# A nanobody against a Brevundimonas DUF2794 protein

This site on the DUF2794 domain-containing protein from Brevundimonas posed a problem of mixed chemistry. Hydrophobic side chains lay among charged ones on a helical surface and an adjoining strand, so a binder had to cover the former without stranding the latter. All structures and effects described here are predictions, and none rests on a binding measurement.

Target sequence: MSMNPHETGPQIGPVFFDRRELDPILKVYGRMVAQGEWRDYAMAGHKDFAEFAVFRRTGDAPAYRIEKRPALQTRQGQWAVIGEGGQVLRRGRDLPQVLRVFDARRFQVVE

Starting nanobody: DVQLVESGGGLVQPGGSLRLSCAASESTISKYIMAWYRQGPGEQRELVAVIFSDGSTWYADSVKGRFTISRDNAKNMVYLLMSNLRPEDTAVYYCNRLSNGPWGQGTQVTVSS

Here is the predicted structure of the unmutated complex.
């Protein structure tokens, strides 16, 4: 085990979503696509985080990003939903609970 | 873009099985995440199953344990094997690249006692 608090262990390759993590993400994504709210997605893995971006229209900036940062799991939580302006809409340790931001009526704004 | 043609639907009794096929007409689909959606009478389309480029899969809770998605990259095909079918599985089934359209005509599955 690594003893350096600024390093979390052996070198880790690009961060990814595993299948168990994609289960709740795909439940939300499939529902929002079915409702016509989201058109497409992109997934990317980086050294320190992974992201699942969703788009209202092809070519636009992402409407939301679901972000996994494993290093934050022991703090405020590795999961976040990021809005269009880059604001953190919800962060936490439990992915299904973080994704409930897409169920809240206060985020169903007509614009 | 990729044209996808669904086939293999039909009328079956509860408990029966069907195998749906999705043929891609042009582009190699082995790189893409592929999916089956379904839309029942008067219902919204729902995501049913996903197969990732590495072969891993995802299933909606309503079909987990009964449906199996697979692919044959040599034939540029995606399949959905449906077992232990229930009346609630009655729907038009669509194949897609995990996106909101364009949608093909789909293939009708009717599970009727």
């Amino acid at each position: 085990m690594s003893m350096n608090p600024h390093e979390t262990g052996p070198q880790i390759g690009p961060v990814f979503f595993d299948r168990r993590e994609l289960d709740p993400i795909l439940k939300v994504y499939g529902r929002m696509v079915a409702q016509g709210e989201w058109r497409d997605y992109a997934m990317a893995g980086h050294k320190d985080f992974a992201e699942f971006a969703v788009f209202r229209r092809t070519g636009d900036a992402p409407a939301y990003r679901i972000e996994k940062r494993p290093a934050l799991q022991t703090r405020q939580g590795q999961w976040a939903v990021i809005g269009e302006g880059g604001q953190v809409l919800r962060r936490g340790r439990d992915l299904p609970q973080v994704l409930r931001v897409f169920d809240a009526r206060r985020f169903q704004v007509v614009e | 873009d990729v044209q996808l043609v669904e086939s293999g639907g039909g009328l079956v009794q509860p408990g029966g099985s069907l195998r749906l096929s999705c043929a891609a007409s042009e582009s190699t689909i082995s790189k893409y995440i592929m999916a089956w959606y379904r839309q029942g009478p008067g219902e919204q389309r729902e995501l049913v199953a996903v197969i990732f480029s590495d072969g891993s899969t995802w299933y909606a809770d309503s079909v987990k344990g009964r449906f199996t998605i697979s692919r044959d990259n040599a034939k540029n095909m995606v399949y959905l094997l449906m077992s232990n079918l229930r009346p609630e599985d009655t729907a038009v089934y669509y194949c897609n690249r995990l996106s909101n359209g364009p949608w093909g005509q789909g293939t009708q599955v009717t599970v009727s006692s």

Numbering runs sequentially along each chain rather than by an antibody scheme. Each mutant was compared with the parent sequence, the best design up to that point.

## CDR2 and the helical face

The first mutant had lysine in place of the binder's Trp58, which packed against the target's Asp23, Leu26 and Lys27 and hydrogen-bonded to both the side chain and backbone of Asp23. It scored far below the parent sequence. No reliable pose emerged, probably because lysine gave up a broad ring and brought positive charge near Lys27.

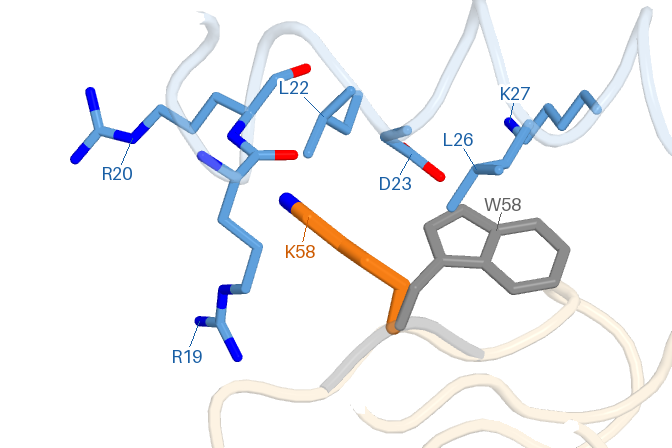
Lysine in place of Trp58, overlaid on the earlier pose near Asp23, Leu26 and Lys27, with the old side chain gray, the new one orange and target residues blue. In every panel, a dashed line is a polar contact in that particular model; the text goes by what most predictions agree on, which may be fewer bonds.

Next came tryptophan in place of the binder's Val50, which had no lasting contact with the target. This mutant scored far above the parent sequence and replaced it. The new ring lay against the target's Asp23, Leu26 and Lys27, apparently filling space that valine could not reach.

The pose also shifted. The binder's Ile33 moved from the target's Tyr41 to Leu26, while its Tyr37 left Val33 to pack on Gly30 and hydrogen-bond to that residue's backbone. Trp58 lost its bond to the Asp23 side chain.

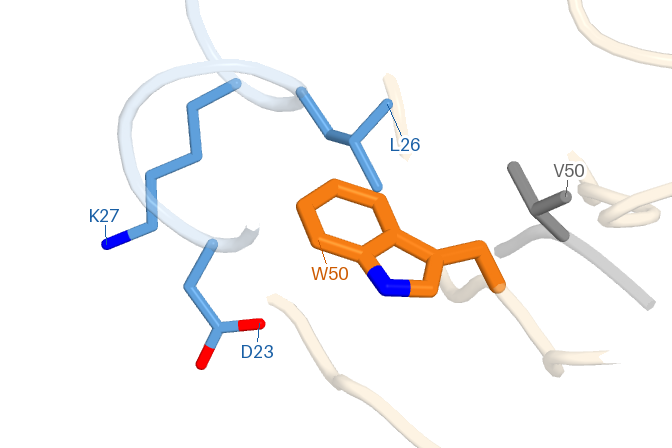
Tryptophan in place of Val50, beside the target's Asp23, Leu26 and Lys27.

## The loops facing the target's N-terminal stretch

In CDR1, Tyr32 rested against the target's His6. Valine in place of Tyr32 scored far below the parent sequence. The complex could not be modelled with confidence, suggesting that a short, branched side chain was a poor stand-in for the ring.

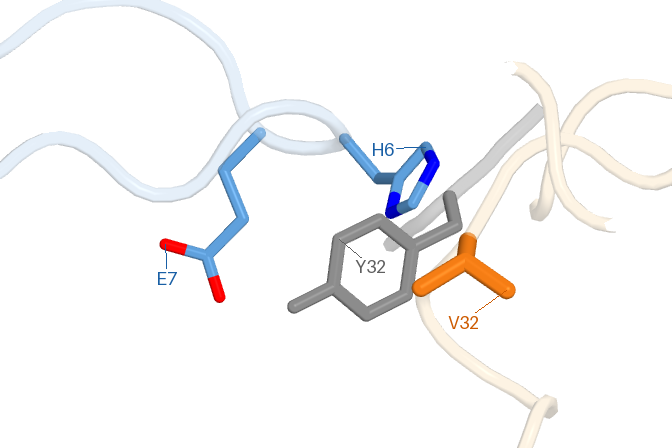
Valine in place of Tyr32, near the target's His6 and Glu7.

The neighboring binder residue, Lys31, also packed on His6. With tyrosine in place of Lys31, the mutant scored far below the parent sequence and had no dependable pose. A rigid ring may have fitted poorly where a flexible chain had lain.

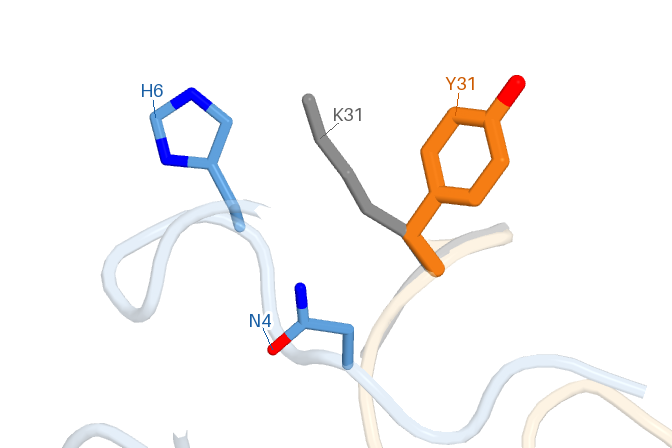
Tyrosine in place of Lys31, overlaid on the earlier pose near the target's Asn4 and His6.

Leucine in place of Lys31 offered His6 an aliphatic partner without a charge. It too scored far below the parent sequence, with the pose uncertain. Both substitutions removed lysine's charge and flexibility, and either loss could have mattered.

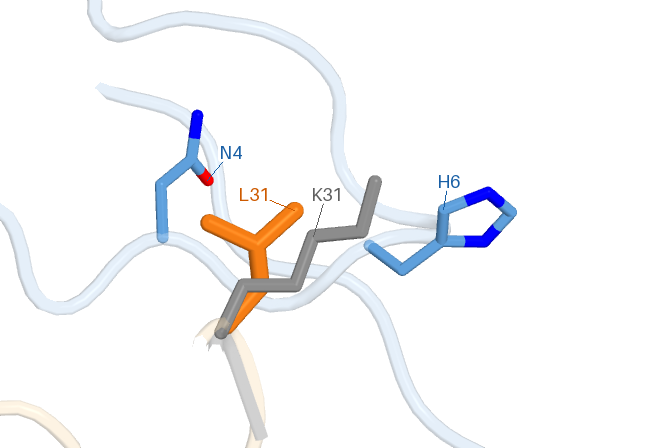
Leucine in place of Lys31, overlaid on the earlier pose near the target's Asn4 and His6.

Serine in place of Tyr32 put a small hydroxyl-bearing residue where the ring had met His6. The mutant scored well below the parent sequence. It found no convincing pose, so a hydroxyl alone seemed insufficient.

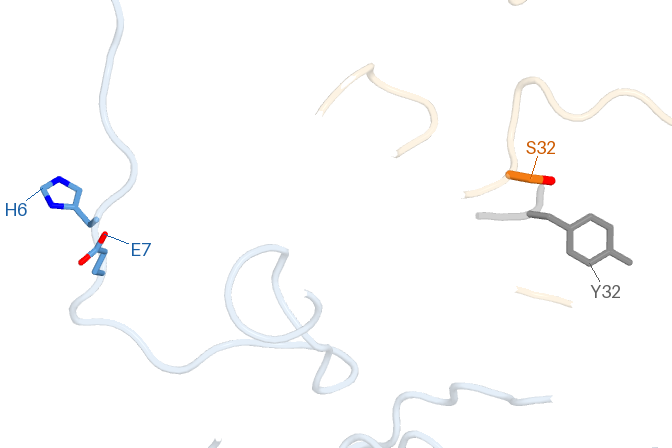
Serine in place of Tyr32, near the target's His6 and Glu7.

Glutamate in place of Tyr32 presented an acid at the same His6 contact. The result again scored far below the parent sequence, without a trustworthy pose. Repulsion from the target's Glu7 was possible, but loss of the ring was the feature shared with valine and serine.

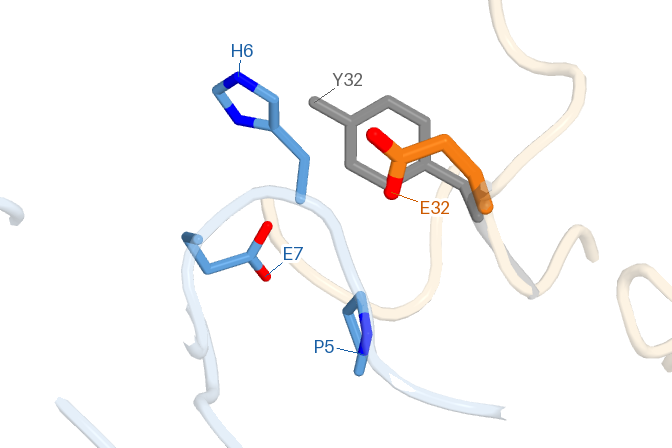
Glutamate in place of Tyr32, overlaid on the earlier pose near the target's Pro5, His6 and Glu7.

In CDR2, Ser53 had no persistent target contact at this stage. Arginine in place of Ser53 scored about level with the parent sequence and was not kept. It only grazed the target's Thr8, so there seemed to be room for a long side chain but little for it to engage.

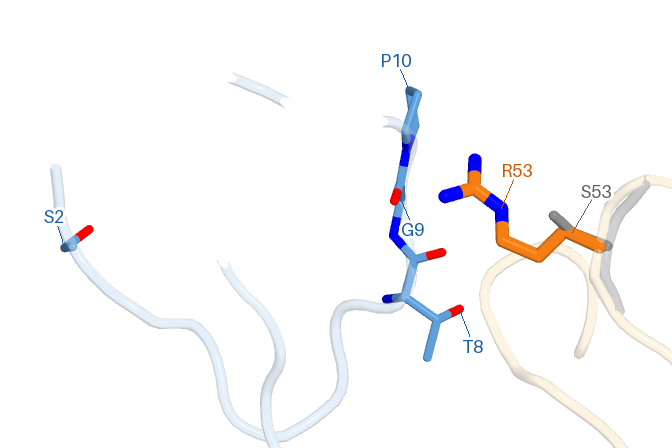
Arginine in place of Ser53, near the target's Thr8, Gly9 and Pro10.

Glycine in place of Ser53 removed that unengaged side chain altogether. This mutant scored far below the parent sequence. Glycine made no lasting contact either, so the contacts did not explain the drop. Since arginine was tolerated, added backbone flexibility was a plausible cause.

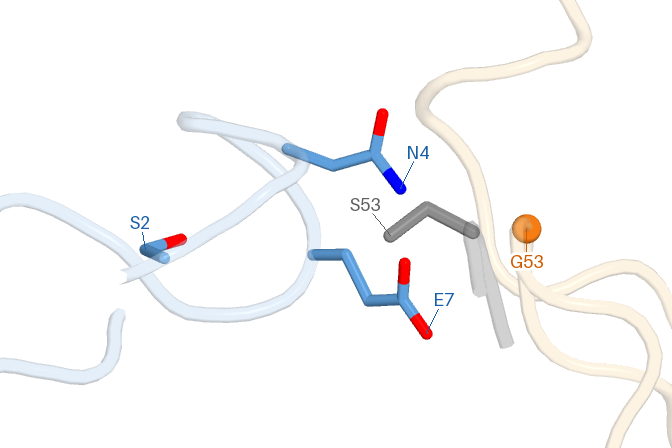
Glycine in place of Ser53, near the target's Ser2, Asn4 and Glu7.

Glutamine in place of Tyr32 set a neutral amide at the His6 contact. It scored far below the parent sequence and yielded no reliable pose. Small, hydrophobic, acidic and neutral polar replacements had now fared alike, pointing to the aromatic ring, whether for packing or for holding CDR1 in shape.

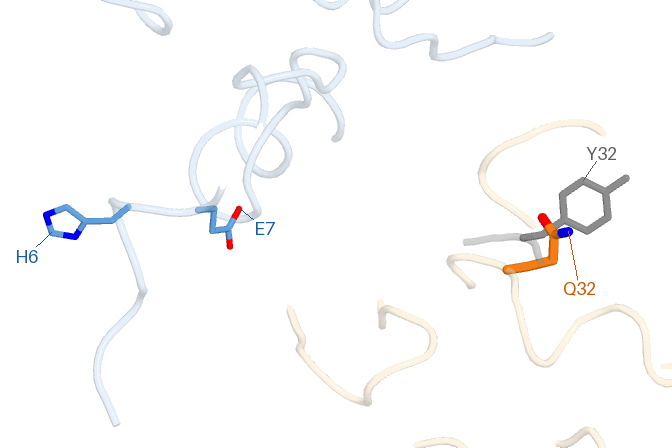
Glutamine in place of Tyr32, near the target's His6 and Glu7.

## CDR3 and the strand

The binder's Asn100 packed on the target's Arg39 and made backbone hydrogen bonds with it. Aspartate in place of Asn100 scored above the parent sequence and was carried forward alongside Trp50. It kept the backbone-to-backbone bond, formed a salt bridge with Arg39 and hydrogen-bonded to the target's Thr58.

These gains apparently outweighed several costs. The new acid sat close to the target's Asp40, the binder's Arg97 lost its salt bridge to Asp40, and Ser99 lost a bond to the Arg39 backbone.

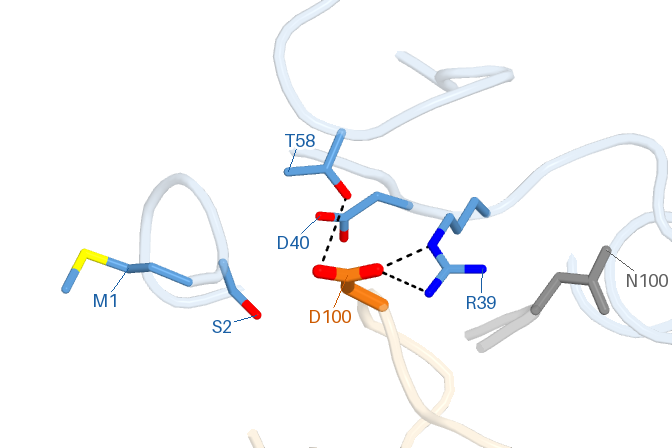
Aspartate in place of Asn100, with the old binder overlaid on the new pose near the target's Arg39, Asp40 and Thr58.

The binder's Ser99 still hydrogen-bonded to Asp40. With glycine in place of Ser99, the mutant scored far below the parent sequence. No pose was credible, perhaps because the hydroxyl was gone and CDR3 had loosened.

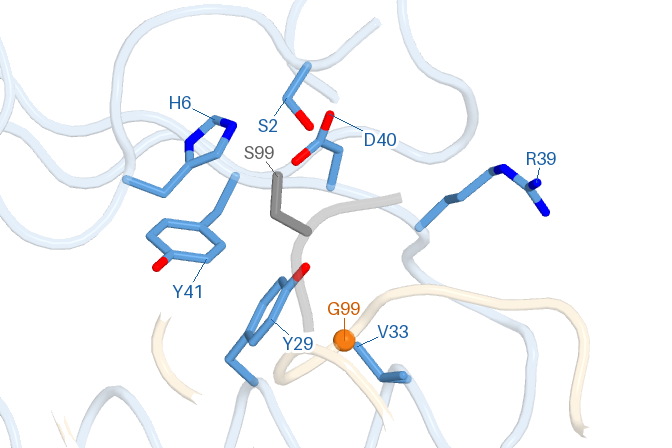
Glycine in place of Ser99, overlaid on the earlier pose near the target's Tyr29, Arg39 and Asp40.

Lysine in place of Asp100 reversed the charge of the residue bonded to the target's Arg39 and Thr58. It scored far below the parent sequence and left the pose unresolved. The order of aspartate, then asparagine, then lysine suggested that Arg39 set the charge preference here, despite the nearby Asp40.

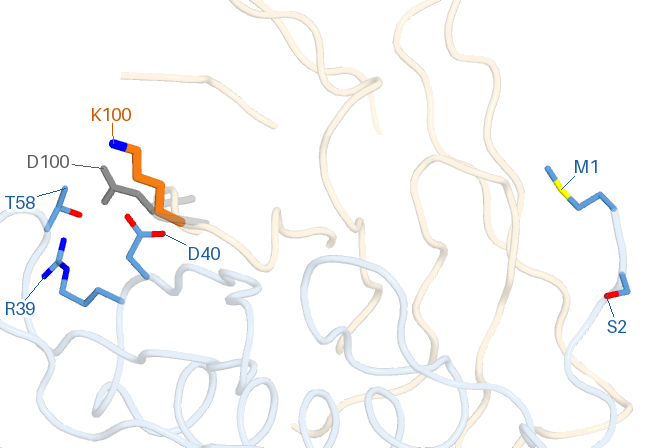
Lysine in place of Asp100, near the target's Arg39, Asp40 and Thr58.

## Around the target's Leu26 and Asp40

The binder's Ile33 packed against the target's Glu7 and Leu26. Histidine in place of Ile33 scored far below the parent sequence. The model gave no dependable pose, and a flat, polar ring probably suited the leucine less well than a branched hydrocarbon.

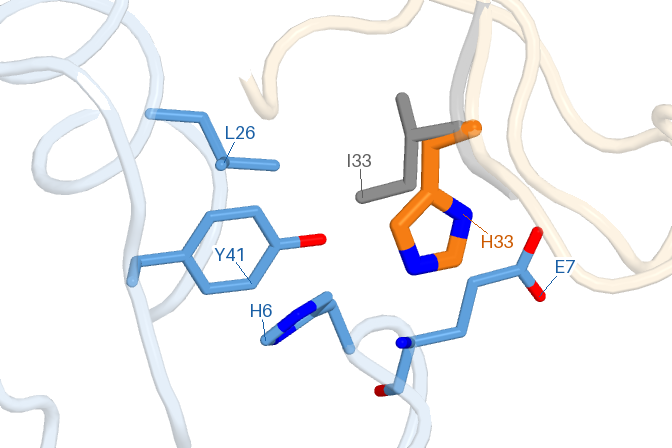
Histidine in place of Ile33, overlaid on the earlier pose near the target's Glu7, Leu26 and Tyr41.

Asparagine in place of Ser99 exchanged the hydroxyl bonded to Asp40 for a larger amide. The mutant scored far below the parent sequence. Asparagine merely brushed the target's Tyr29, Arg39 and Asp40, and the binder's Phe52 lost its packing on Glu7. Like glycine, it failed to reproduce the Asp40 hydrogen bond, the likeliest common cause.

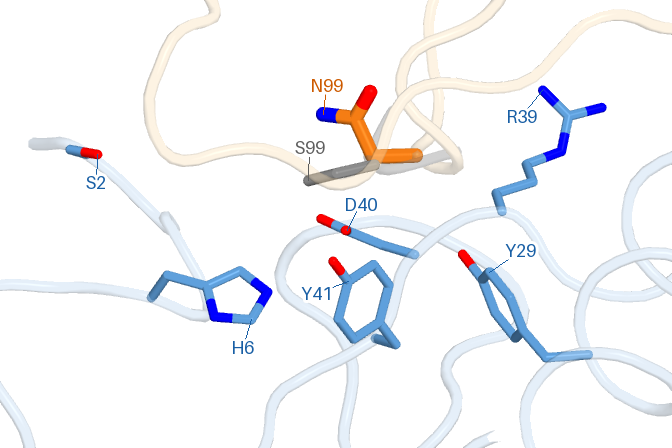
Asparagine in place of Ser99, near the target's Tyr29, Arg39 and Asp40.

Leucine in place of Trp50 shrank the side chain that spanned the target's Asp23, Leu26 and Lys27. It scored far below the parent sequence. Leucine reached only Leu26, and new packing of the binder's Asp100 on Thr58 did not compensate. Together with the original valine, this implied that the position needed breadth as well as hydrophobicity.

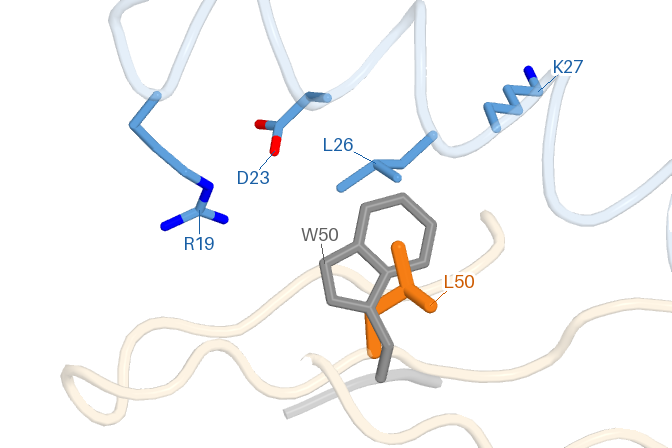
Leucine in place of Trp50, near the target's Asp23, Leu26 and Lys27.

## What this target wants

The best design carried tryptophan in place of Val50 and aspartate in place of Asn100. It scored far above the starting nanobody, and its interface was predicted with confidence.

Final nanobody: DVQLVESGGGLVQPGGSLRLSCAASESTISKYIMAWYRQGPGEQRELVAWIFSDGSTWYADSVKGRFTISRDNAKNMVYLLMSNLRPEDTAVYYCNRLSDGPWGQGTQVTVSS

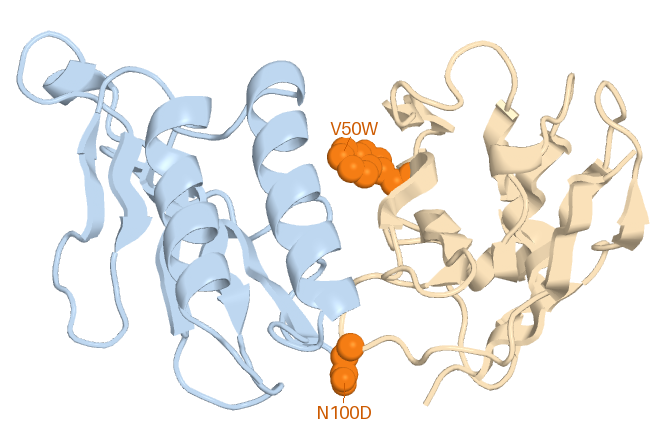
The final complex, with the target pale blue, the binder pale orange and the side chains that differ from the start as orange spheres.

On the helical face, the predictions favored broad aromatic rings at binder positions 50 and 58, covering the target's Asp23, Leu26 and Lys27, with hydrophobic Ile33 also against Leu26. At the strand, they favored serine at binder position 99 for Asp40 and aspartate at 100 for Arg39 and Thr58. They also favored keeping the binder's Lys31 and Tyr32, although neither retained a steady His6 contact in the final model.

Other binder contacts went untested: Phe52 on Glu7, Arg19, Leu22 and Leu26; Ser56 and Thr57 on Arg19; Tyr37 and Leu47 on Gly30; Leu98 on Tyr29; and Trp103 on Val33. Ser53 bonded to Glu7 in the final model, though it had earlier tolerated arginine.

The predictions argued against lysine at binder positions 58 or 100, glycine at 53 or 99, asparagine at 99, histidine at 33, and smaller, nonaromatic side chains at 32 or 50.